Mutating a minibinder against a META domain-containing protein

Our target was a META domain-containing protein from Marinigracilibium pacificum, or possibly one domain of it: MKYTWRLNKIHMSEVNDASSFERIPNISFEKDGWFHGNTGCNIFKGKYKSEGNNLVFELLPITKKECPGRGENDLILSLGKTTNYRIENDLLILSNKEGDLLTYTTGK

We started from this minibinder of 70 residues: NEIEREYKEVVKLALEYIEENGMSEEIAEEFLKMVIRSFELMVERGDEYDEEEWKKAFKIHHMITKARLN

The site lay along the target's strand from V56 to L59 and the loop from L60 to K64. Around them sat the target's W34, K45, K47 and K49 on strands, and a helical stretch from E72 to K81. All the structures and effects here came from computational prediction, and real binding may differ. Each trial mutated the best design so far, which I'll call the reference.

1. We began with R45N, in the binder's second helix. The starting design had no reliable placement on the target, so R45 had no contacts to report. The predicted interface was about as good as the reference's. The mutant could not be placed either, and we kept arginine.

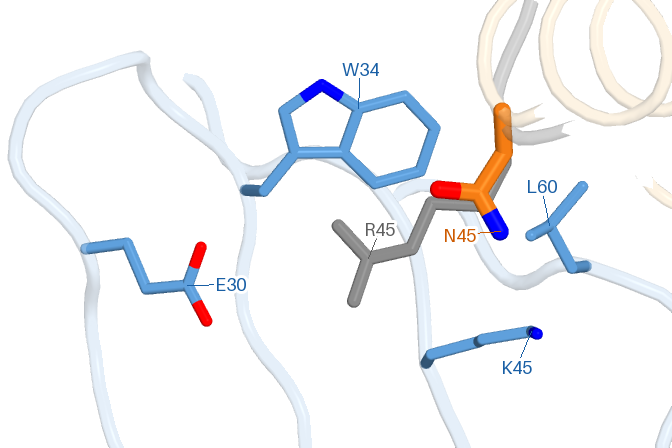
R45N, with the old side chain in gray, the new one in orange, and target residues E30, W34, K45 and L60 in blue. In every panel, a dashed line is a polar contact in that particular model; the description keeps to bonds found in a majority of the models.

2. R37Q removed another positive charge from that helix, again with no known partners. The short version: likely worse binding. With neither design settled on the target, contacts could not say why, and R37 stayed.

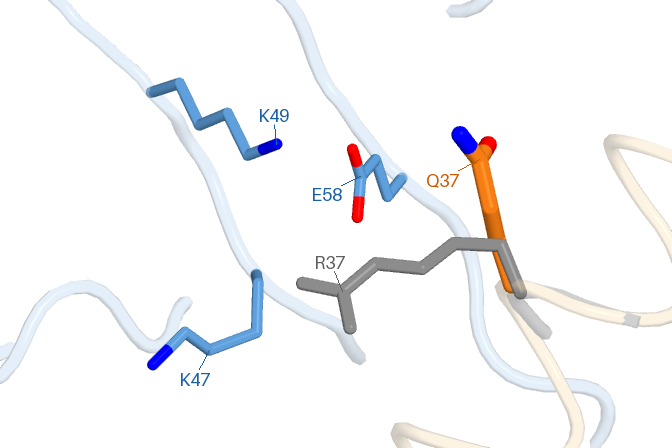
R37Q, with target residues K47, K49 and E58.

3. E53G removed an acidic side chain, its contacts also unknown, from the third helix. Basically, it moved predicted binding nowhere. The glycine only grazed the target's P61 and K64, and it was not kept.

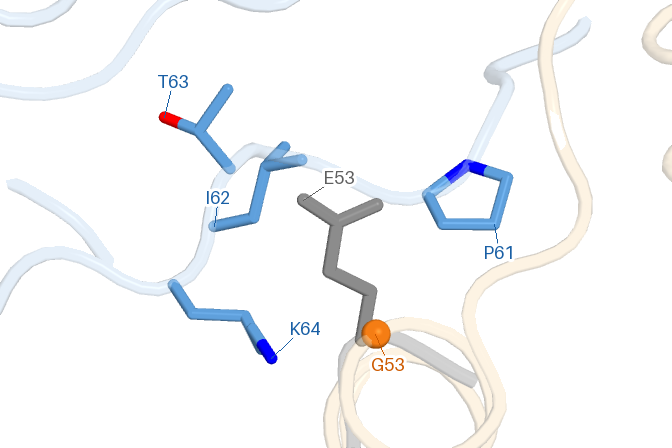
E53G, with target residues P61 through K64.

4. Next door, W54F shrank an aromatic ring that had no assigned partners. The modelled interface came out roughly level with the reference's. The binder's position remained uncertain, and we kept tryptophan.

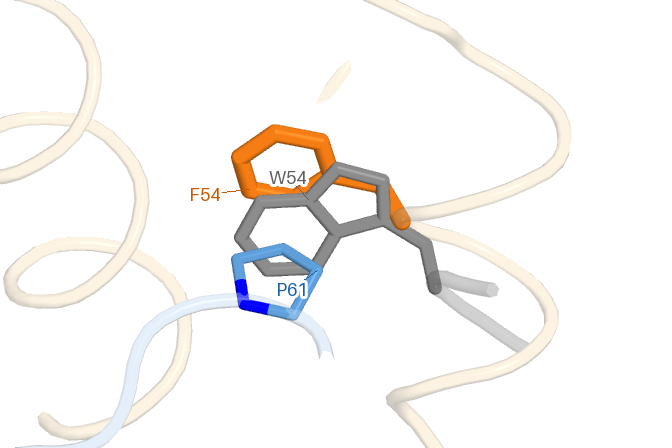
W54F, with target residue P61.

5. H61Y replaced a third-helix histidine, likewise without dependable contacts. In short, predicted binding was far better, and this became the reference. The binder now had a defined position, with Y61 lying against the target's L59 and hydrogen bonding to its backbone. A larger, more hydrophobic ring probably anchored the helix there, though this trial could not separate the ring's contribution from the hydroxyl's.

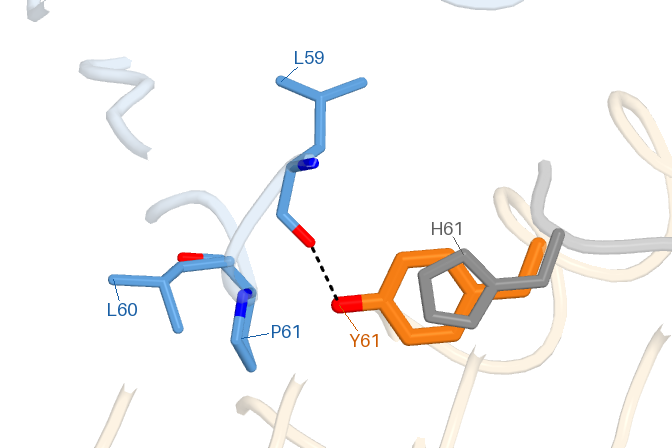
H61Y, with target residues L59, L60 and P61.

6. R45Y replaced an arginine that now formed a salt bridge with the target's E30 and leaned on its W34. Essentially, expected binding did not move, and R45 stayed. Tyrosine lost the bridge but touched the target's W34, K45 and L60, so the extra packing may have offset the lost charge pair.

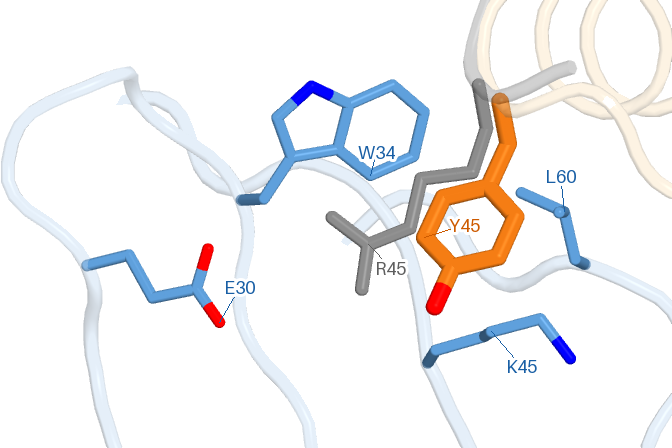
R45Y, with target residues E30, W34, K45 and L60.

7. L41Y/Y61F changed two helices at once. The binder's L41, in the second helix, nestled among the target's W34, K47, E58 and L60, while Y61 had its packing and hydrogen bond with the target's L59. The predicted interface was far worse than the reference's, and the pair was dropped. The binder lost its defined position. Crowding at 41 or the missing hydroxyl at 61 could have been responsible; this trial alone could not tell.

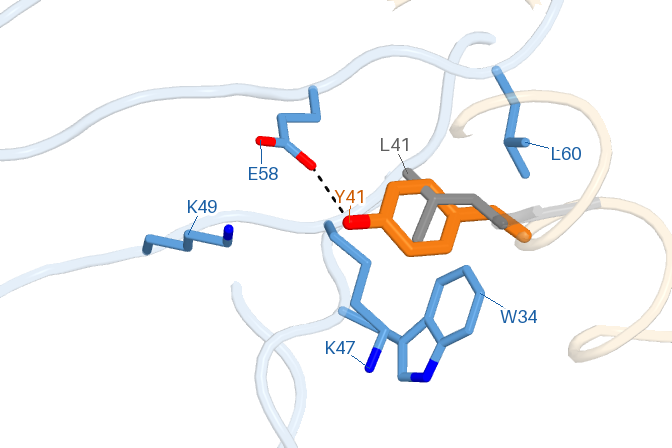
L41Y, with target residues W34, K47, K49, E58 and L60.

8. Y61E put a carboxylate in place of the ring that held the target's L59. The short version: likely far worse binding, so Y61 stayed. Again the binder could not be placed reliably. Presumably a charged, flexible side chain was a poor substitute for a ring against leucine.

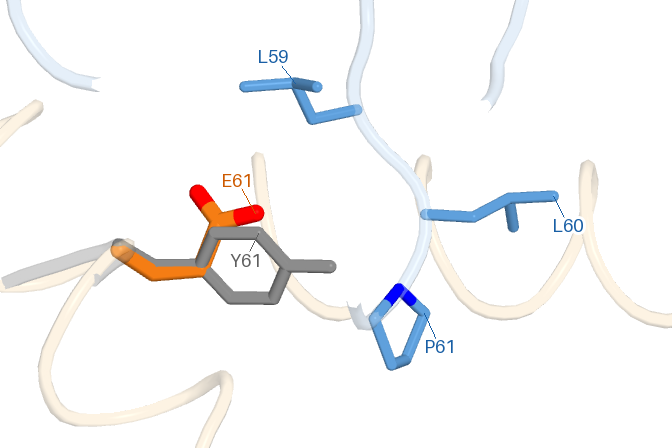
Y61E, laid onto the earlier design's pose, with target residues L59, L60 and P61.

9. E44Q neutralized a second-helix glutamate that rested on the target's W34 and formed a salt bridge with its K47. Basically, predicted binding stayed put, and so did the reference. Glutamine kept the packing without the bridge, suggesting that this charge pair added little.

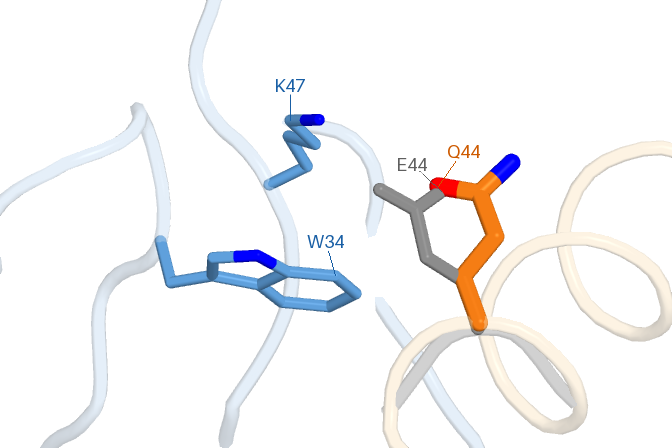
E44Q, with target residues W34 and K47.

10. I60Y enlarged a third-helix residue that sat against the target's I62 and I76. The modelled interface was better than the reference's, and we carried the mutation forward. Tyrosine kept both contacts, added packing with the target's N73, and hydrogen bonded to its E72 and N73. It seemed to suit a mixed surface, covering the isoleucines while reaching polar groups on the helix.

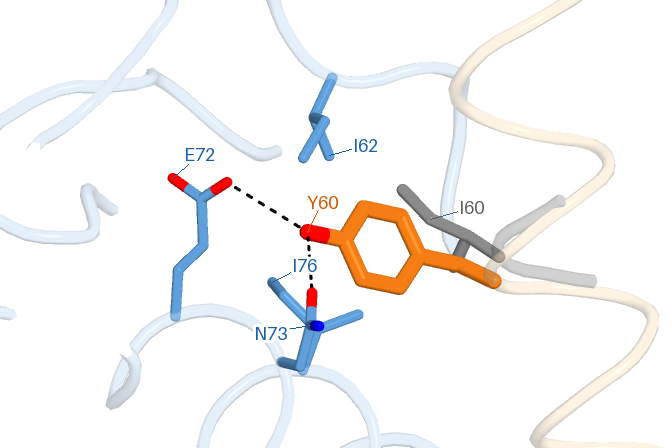
I60Y, with target residues I62, E72, N73 and I76.

11. A57S added a hydroxyl to a third-helix alanine touching the target's P61. In brief, binding was predicted to improve, and S57 joined the reference. Serine kept the proline contact and hydrogen bonded to the backbone of the target's I62. It was probably small enough to gain that bond without disturbing the fit.

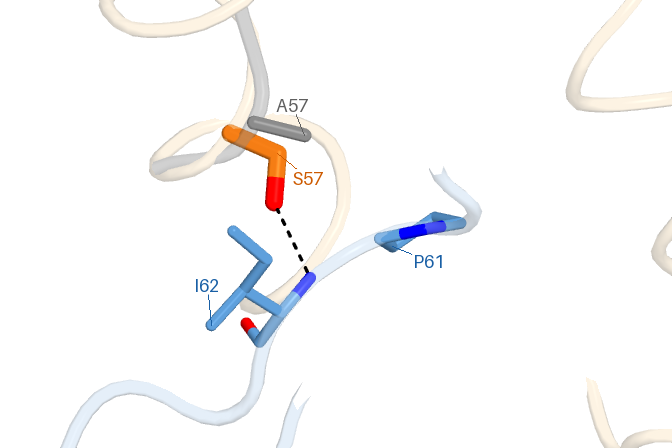
A57S, with target residues P61 and I62.

12. R37Q came up again, now with the arginine packed against the target's E58 in a salt bridge, but also near the positive charge of its K49. Put simply, the mutation pushed predicted binding downward, and it was discarded. Glutamine hydrogen bonded to E58, and the binder's M63 gained contact with the target's N73. The salt bridge was apparently worth more than those gains and any relief from repulsion.

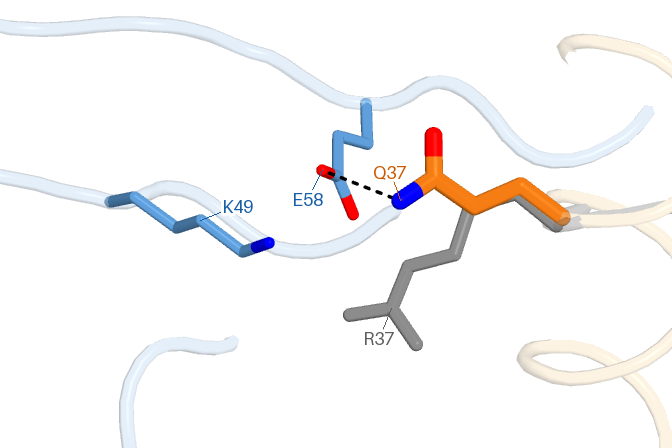
R37Q, with target residues K49 and E58.

13. Y60N/Y61H replaced neighboring tyrosines, the first touching the target's I62, E72, N73 and I76, the second its L59. The computed interface fell far below the reference's, so both tyrosines stayed. N60 retained only I76, H61 scarcely reached L59, and the binder's S57 lost its bond to the target's backbone. The smaller, more polar side chains probably left this surface poorly covered, though the loss could not be divided between them.

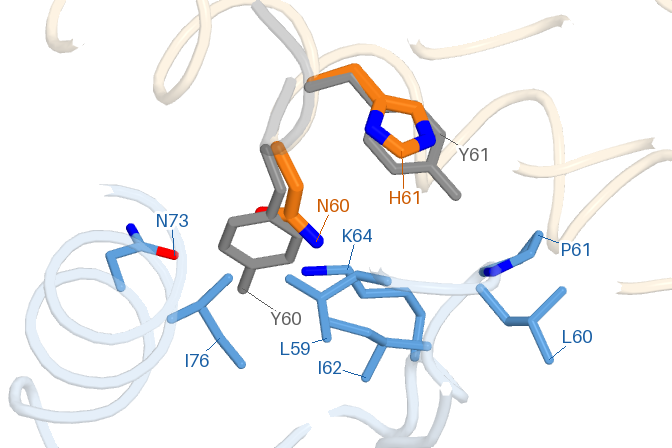
Y60N/Y61H, with target residues including L59, I62, N73 and I76.

14. R68H, late in the third helix, replaced an arginine that hydrogen bonded to the target's backbone at F57 and G80. The short version: likely no change in binding, and we kept R68. Histidine held only the G80 bond, while the binder's K56 and M63 gained contacts with the target's T63 and N73, respectively, perhaps making up the difference.

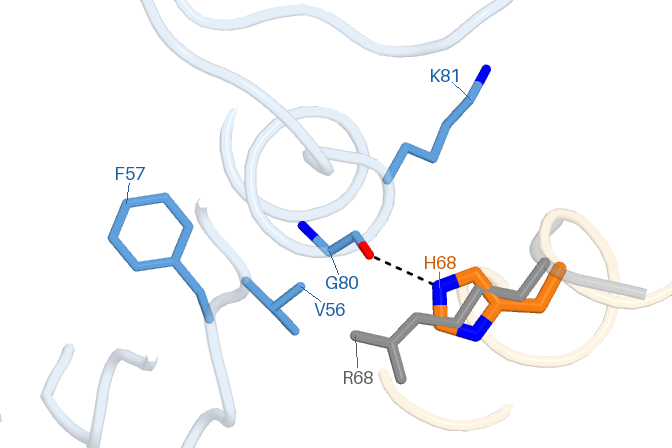
R68H, with target residues V56, F57, G80 and K81.

15. K56S/Y61F shortened a third-helix lysine lying against the target's K64 and removed the hydroxyl that bonded to the backbone of its L59. Basically, the pair pushed predicted binding upward and entered the reference. S56 just brushed the target's I62 and K64, while F61 still packed against L59 without the bond. Separating two lysines may have helped, but neither mutation was tried alone. The hydroxyl was dispensable here, which cast suspicion on L41Y in trial 7.

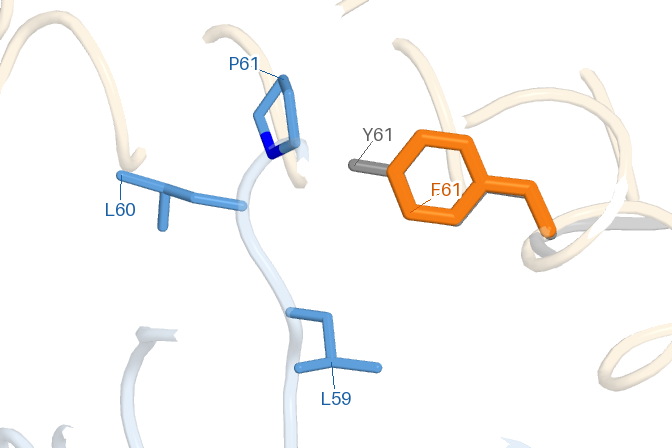
Y61F, with target residues L59, L60 and P61.

16. L41F put a ring where leucine met the target's W34, K47, E58 and L60. The predicted interface was worse than the reference's, and L41 stayed. Phenylalanine kept the other contacts but lost L60, although the binder's R68 gained a salt bridge with the target's E58. A branched side chain seemed to fit this spot better than a flat ring.

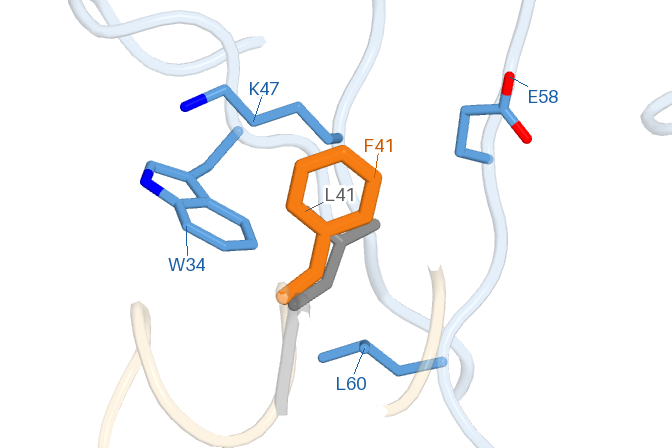
L41F, with target residues W34, K47, E58 and L60.

The best design overall came from trial 15 and carried K56S/A57S/I60Y/H61F relative to the start: NEIEREYKEVVKLALEYIEENGMSEEIAEEFLKMVIRSFELMVERGDEYDEEEWKSSFKYFHMITKARLN

Its interface was modelled with confidence, and its predicted binding was far better than the starting design's.

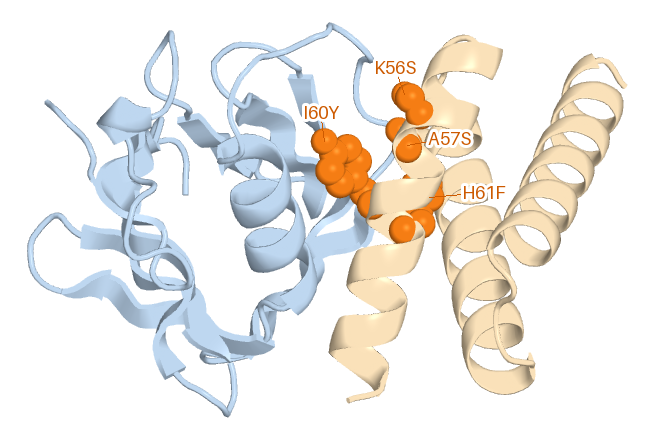
The whole final complex, with the target in pale blue, the binder in pale orange, and side chains that differ from the start as orange spheres.

So what did this target want? On the binder's third helix, the predictions favored tyrosine or phenylalanine at 61 against the target's L59, tyrosine at 60 spanning the target's isoleucines and polar helix residues, and a small hydrogen-bonding serine at 57 beside the target's loop. Serine at 56 was favored too, but was only seen together with F61. On the second helix, they favored leucine at 41 and arginine at 37, the latter paired with the target's E58. Binder positions 44, 45 and 68 tolerated the replacements tried. The things to avoid, by these predictions, were glutamate or histidine at 61, small polar residues at 60 and 61 together, an aromatic ring at 41, and losing the charge at 37.